# Fitting a minibinder to a Fis-like protein

Oily side chains favor burial, while charged and polar groups give up water reluctantly unless they find a partner. A binder must reconcile both on this largely helical target, a putative Fis-like DNA-binding protein from Pseudomonadota, or possibly one domain of it.

Target sequence: MPDSDQEKNHYSLLRESASRSIERYFEDLDGQGAVDLYALVMAEVEPPMLLAVMKYNRQNQSKSAKMLGINRATLRKKLKFYNLI

Starting 65-residue minibinder: DVPEEIAELWARFMQRLAEMVKRALEESGGKLSEEDIERLKEQVRGETRKFIEELERILEEEESQ

Folding the sequences together gives this model.
Amino acid sequence: MPDSDQEKNHYSLLRESASRSIERYFEDLDGQGAVDLYALVMAEVEPPMLLAVMKYNRQNQSKSAKMLGINRATLRKKLKFYNLI
Amino acid sequence: DVPEEIAELWARFMQRLAEMVKRALEESGGKLSEEDIERLKEQVRGETRKFIEELERILEEEESQ
């Protein structure tokens, strides 16, 4: 039990560090450009990723949201934004 | 383990995306032209395709079990 909690916390901290490094690169683009470029890059990534996860879960939005680590409302909003539903 | 394989795949993919953006900024002197942006989008699209193909392969192997 404690070892499992420590491993989860350790893994989360490593993942948080990687996310901060990526955000830092985008922030170095100077607020005006950085926001637009990040959105452009993620718009190429998210649609195919969301489709793959949804296919794996037989179009079940709740299971797909759990796998992605987001709530169902957020997933549904993204699917509508990208015209995938 | 499938969750670990996906986490490792995601980490490598995000690292490669960060490197692409960094390189694009360095080569453009911090001022990306429309041509630079379109080239970056094509590179990101190519890497994303590779990531999705590998993700689907991992997920299909689990489903076949």

All structures and outcomes here are computed estimates that await experimental confirmation. Each mutant is made from the parent, the best design so far. Mutations are always in the binder, and target residues are identified as such.

## W to G at position 10, R to E at 12, F to T at 13, E to A at 27

Problem: The starting design has no reliable placement on the target, so its contacts are unknown. Do these first-helix mutations help it attach?

Solution: No, predicted binding is about as before. Two aromatic rings disappear, but there is no defined interface in which to judge their loss.

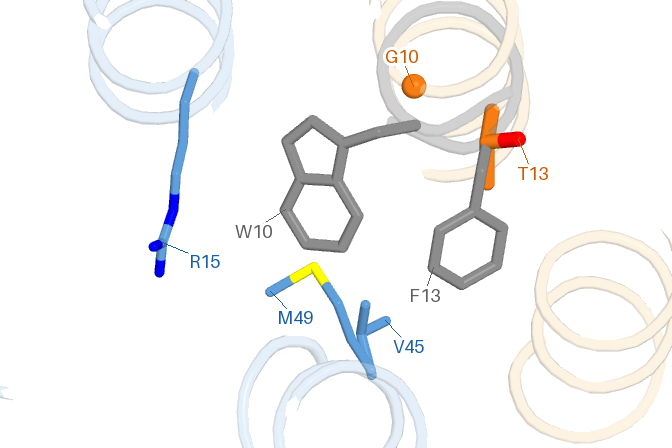
W to G at position 10 and F to T at 13 with target R15, V45 and M49, showing old side chains gray, new ones orange and target residues blue. Throughout, dashed lines are the polar contacts of just the one model drawn; only those that persist from model to model count as bonds in the text.

## I to E at position 37, E to A at 63

Problem: The second helix gains an acid at one position and loses another. Is this mutant at least as good as the parent?

Solution: Yes, it matches the parent in the prediction, still without a settled position. The starting design stays.

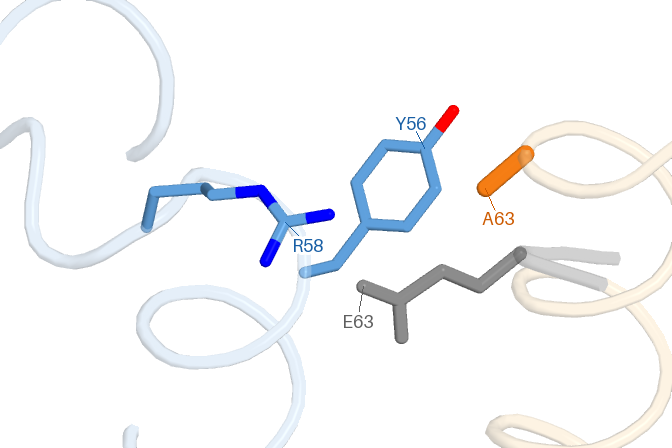
E to A at position 63, with target Y56 and R58.

## A to Q at position 7, L to S at 40, R to I at 45, L to I at 59

Problem: Briefly, what do these mutations across both helices do to binding?

Solution: They are predicted to impair it. Neither design docks convincingly, so contacts cannot explain the decline.

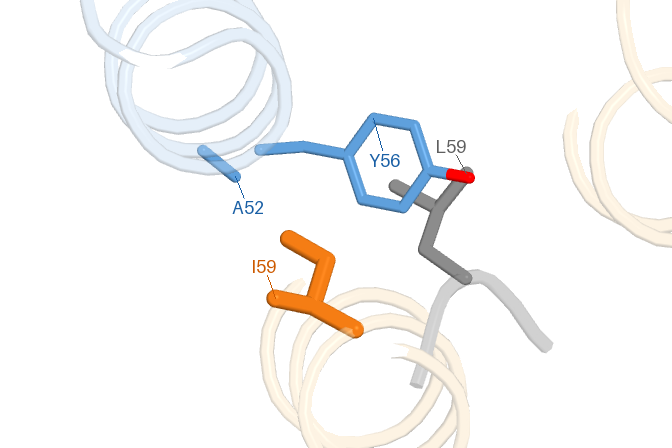
L to I at position 59, with target A52 and Y56.

## I to L at position 52, L to F at 59

Problem: Neither second-helix residue has a known partner. Does the binder attach better with these hydrophobic replacements?

Solution: No, it is expected to attach much as before. Its placement remains uncertain despite the added ring.

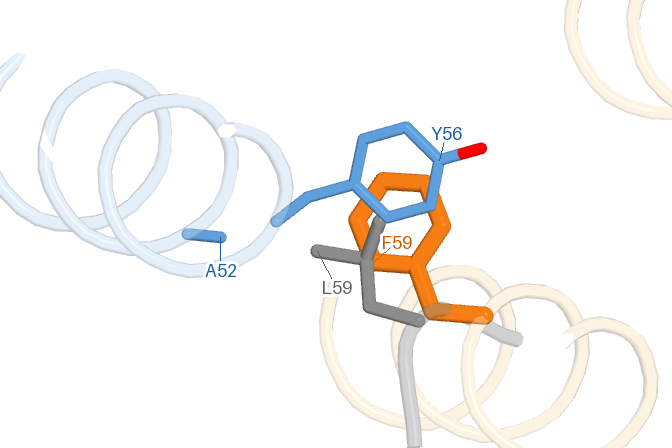
L to F at position 59, with target A52 and Y56.

## V to L at position 2, L to F at 59

Problem: These residues lie near opposite ends of the chain, with no established contacts. Does enlarging both meet the parent's standard?

Solution: Yes, and predicted binding far surpasses it, making this the new parent. A defined complex emerges, with binder F59 against target V53, Y56 and M67, while binder L2 only grazes target Y11. The ring plausibly suits that hydrophobic patch. Yet it brings no gain alongside I to L at position 52, so it cannot take sole credit.

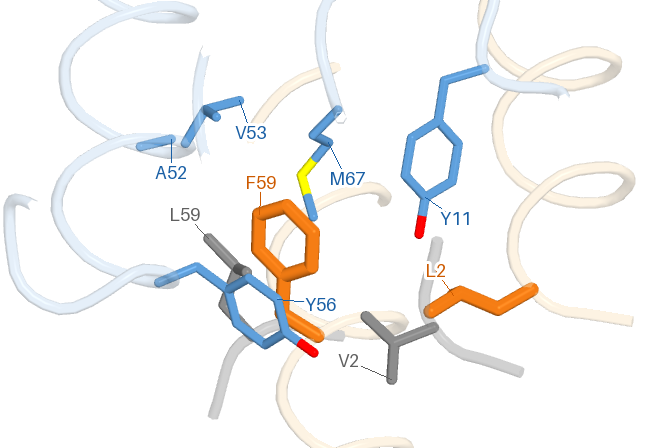
L to F at position 59 and V to L at 2, with target Y11, V53, Y56 and M67.

## P to Q at position 3, M to Y at 14, V to F at 21, K to Y at 41

Problem: Binder P3 meets target H10 and Y11, M14 meets target I22, V21 meets target F26 and L29, and K41 meets target L40 and E44. How does replacing them affect binding?

Solution: It greatly impairs predicted binding, and the defined arrangement is lost. Three new aromatic rings may crowd the interface, though no single mutation is isolated.

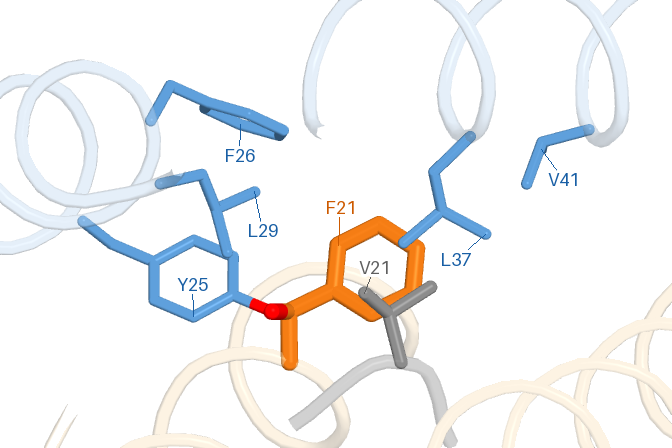
V to F at position 21, with target Y25, F26, L29 and L37.

## A to G at position 7, K to R at 22

Problem: In the first helix, A7 brushes target S12 and K22 rests against target L29. Does the mutant attach better?

Solution: No, computed binding is about the same, and the parent stays. Both contacts persist, probably because the alanine methyl contributes little and arginine preserves lysine's long, positive side chain.

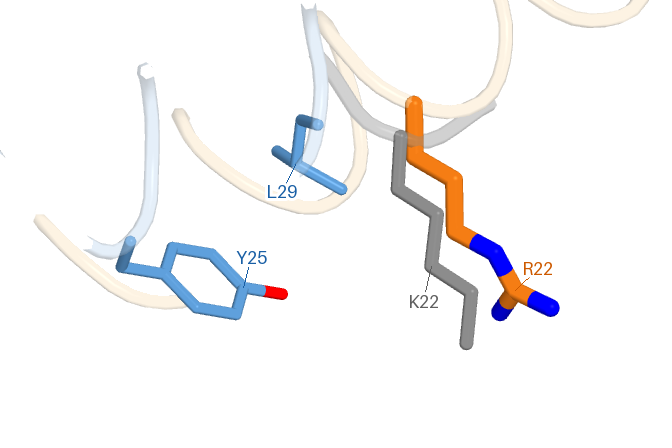
K to R at position 22, with target Y25 and L29.

## E to M at position 56, E to K at 63

Problem: Binder E56 lightly touches target A52, and E63 lies against target Y56. Does a mutant without these acids keep up with the parent?

Solution: No, it is predicted to fall far short. Binder M56 meets target A52 and Y56, K63 retains target Y56, and T48 gains target V45. However, binder F59 loses target V53, and P3 loses target H10. Those losses or the shift in charge may outweigh the added packing.

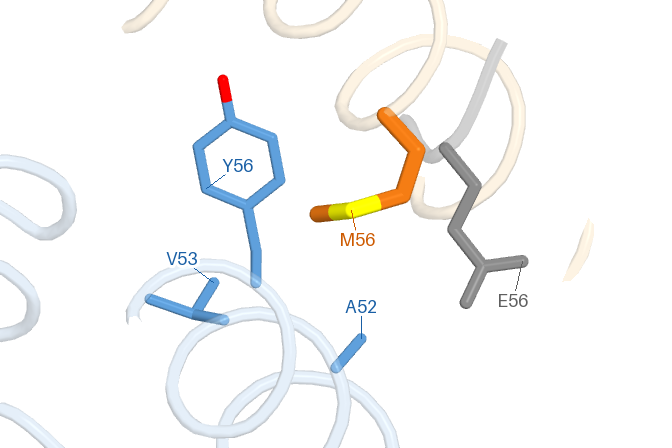
E to M at position 56, with target A52, V53 and Y56.

## P to M at position 3, I to L at 6, A to G at 7, E to D at 62

Problem: Binder P3 contacts target H10 and Y11, and I6 contacts target Y11 and L13. Binder A7 and E62 skim target S12 and Y56, respectively. What happens to binding?

Solution: It improves in the prediction, and all four mutations carry forward. Binder M3 and L6 reach target M67, with L6 keeping target L13. Binder G7 grazes target Y11, D62 hydrogen-bonds to target Y56, and W10 gains target L14 and M42. Better burial of methionines and the new polar bond may both contribute.

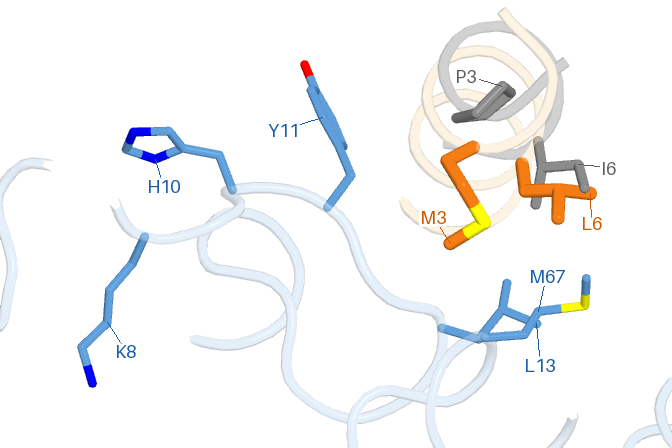
P to M at position 3 and I to L at 6, with target H10, Y11, L13 and M67.

## A to W at position 18, V to I at 44, R to N at 45, L to V at 55

Problem: Binder A18 nestles against target Y25 and F26, and V44 against target V41 and E44. Binder R45 forms a salt bridge with target E44, while L55 brushes target M49 and A52. Do the replacements improve attachment?

Solution: No, modelled attachment is much poorer. The binder shifts, setting its W18 against target I22, Y25 and V41. Binder I44 keeps the same partners, N45 trades the salt bridge for a hydrogen bond, and V55 has no lasting contact. Binder M3 gains target Y11, but L6 loses target M67 and W10 loses target L13. The bulky tryptophan may force the shift, although the other mutations could share responsibility.

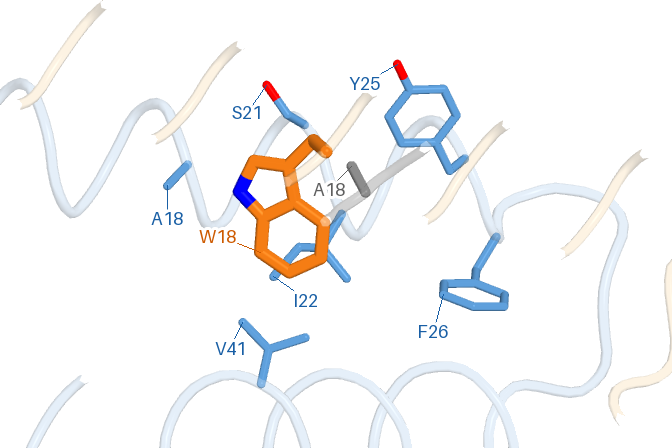
A to W at position 18, with target I22, Y25, F26 and V41.

## W to Y at position 10, V to I at 44

Problem: Binder W10 lies among target L13, L14, S19, M42, V45 and M49, hydrogen-bonding to target S19 and the L13 backbone. Binder V44 meets target V41 and E44. Does the mutant hold its own?

Solution: Yes, it is predicted to match the parent, which stays. Binder Y10 retains only target M49, while I44 keeps valine's partners. The contacts do not explain why losing so much costs so little.

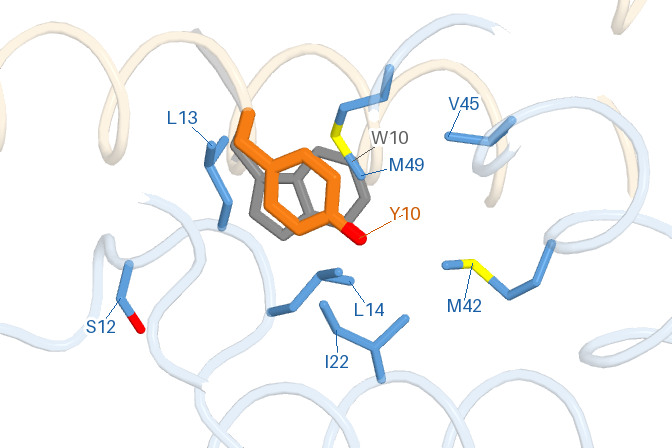
W to Y at position 10, with target L13, L14, M42, V45 and M49.

## A to D at position 11, T to V at 48

Problem: Binder A11 just reaches target A18 and I22, and T48 skims target E44, V45 and P48. Is there any effect on binding?

Solution: Essentially none is predicted. Binder D11 grazes target A18, and V48 settles against target V45 and P48. Meanwhile binder W10 loses target M42 and L13, including the backbone hydrogen bond, so gains and losses may cancel.

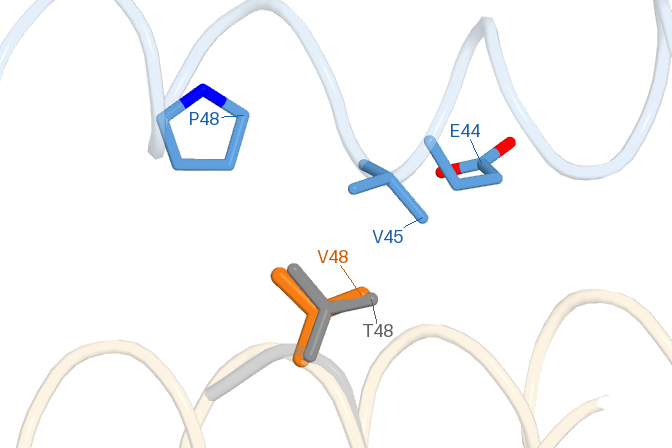
T to V at position 48, with target E44, V45 and P48.

## W to Y at position 10, T to V at 48

Problem: Binder W10 is broadly engaged and T48 only lightly, with target V45 a shared neighbor. Does changing them together tighten attachment?

Solution: No, expected binding is about as before. Binder Y10 meets target L14 and M49, V48 meets target E44 and V45, and V44 loses target V41. The smaller ring again appears adequate.

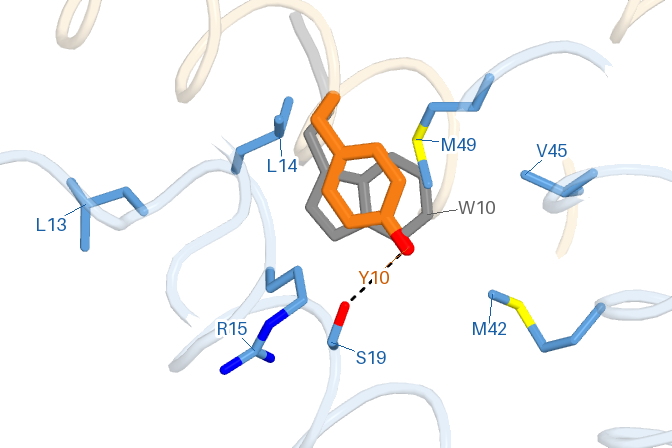
W to Y at position 10, with target L13, L14, S19 and M49.

## K to R at position 41, D to E at 62

Problem: Binder K41 leans on target L40, and D62 hydrogen-bonds to target Y56. Do these charge-preserving mutations clear the parent's bar?

Solution: Yes, they match its computed binding without displacing it. Binder R41 keeps target L40 and adds a salt bridge to target E44, while binder E62 touches target Y56 without the hydrogen bond. One polar interaction may offset the other.

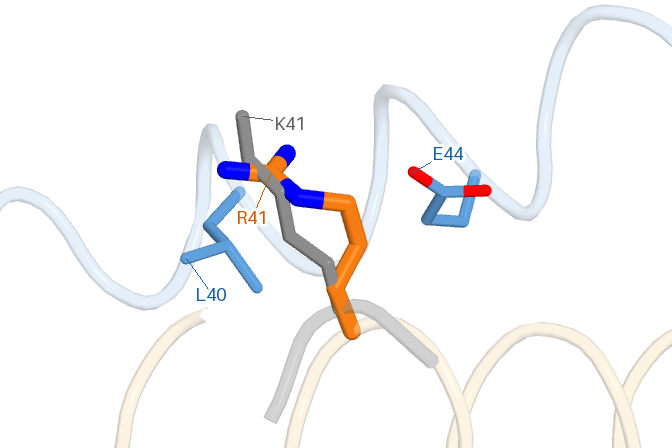
K to R at position 41, with target L40 and E44.

## E to D at position 8, F to I at 59

Problem: Binder E8 has no persistent partner, while F59 covers target A52, V53, Y56 and M67. In short, how does binding respond?

Solution: It suffers greatly in the prediction, and the binder no longer docks reliably. Losing the ring is the likelier cause, since isoleucine offers less reach and no flat face, but shortening the acid is not tested separately.

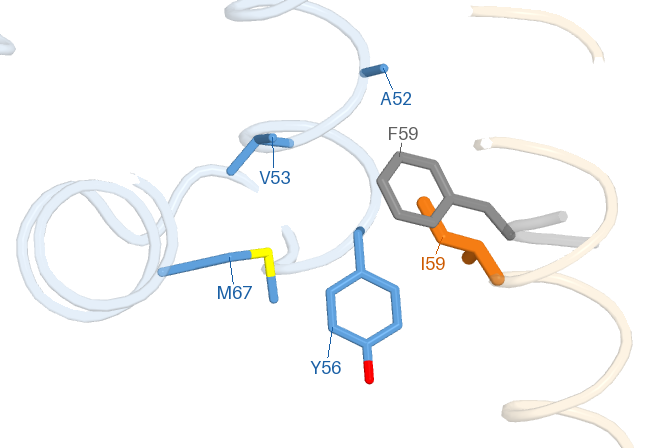
F to I at position 59, with target A52, V53, Y56 and M67.

## W to Y at position 10, A to D at 11, F to T at 13, Q to G at 15

Problem: Beside the broadly engaged binder W10, F13 contacts target V45, A11 brushes target A18 and I22, and Q15 grazes target I22. Does this reworked helix attach better?

Solution: No, predicted attachment hardly changes. Binder Y10 meets target L13, L14 and M49, D11 skims target A18, and T13 and G15 make no consistent contact. Binder F51 picks up target V45, perhaps compensating for the missing phenylalanine.

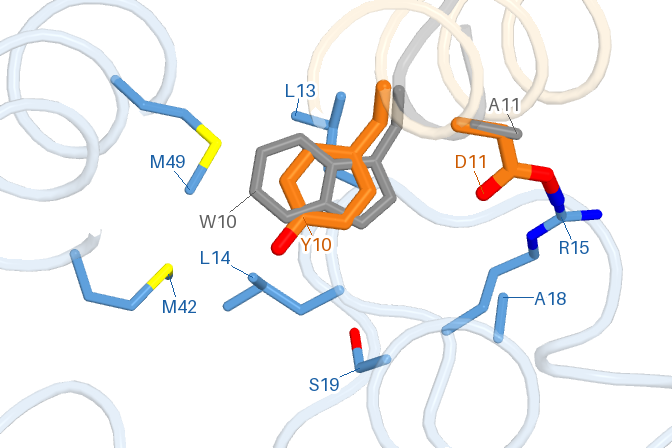
W to Y at position 10 and A to D at 11, with target L13, L14, A18 and M49.

## What does this target want from a binder?

The best design overall carries V to L at position 2, P to M at 3, I to L at 6, A to G at 7, L to F at 59 and E to D at 62. Its predicted binding is far better than the starting design's, with a confidently modelled interface.

Final sequence: DLMEELGELWARFMQRLAEMVKRALEESGGKLSEEDIERLKEQVRGETRKFIEELERIFEEDESQ

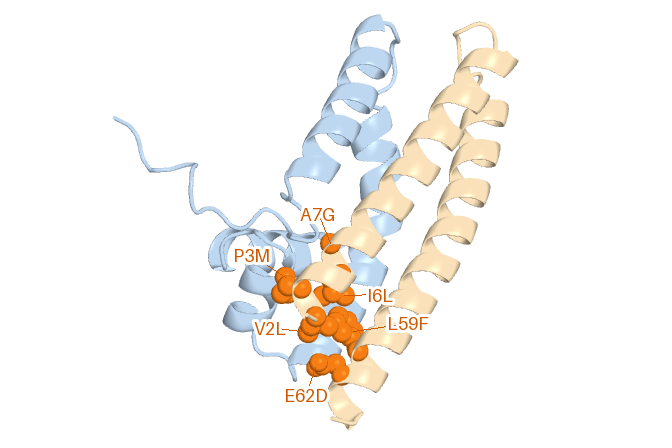
The final complex, with the target pale blue, the binder pale orange and side chains that differ from the start as orange spheres.

The predictions favor a long hydrophobic face spread over two helices. The best-supported choice is phenylalanine at binder position 59, over target A52, V53, Y56 and M67. Nonpolar binder L2, M3 and L6 extend that cover across target Y56, M67 and L13. Position 10 accepts tryptophan or tyrosine against target M49. Binder M14, L17, A18, V21 and L25 cover target I22, Y25, F26, L29, L37 and V41, while binder V44, F51 and I52 follow the target helix from V41 to M49.

Polar partners complete the modelled interface: positive binder R45 pairs with target E44, and D62 hydrogen-bonds to target Y56, though neither interaction is shown to be essential.

The predictions disfavor mutants with isoleucine at binder position 59, large rings at 14, 18, 21 or 41, or methionine and lysine replacing the acids at 56 and 63. Each warning comes from combined mutations, so it applies most firmly to the combinations tried.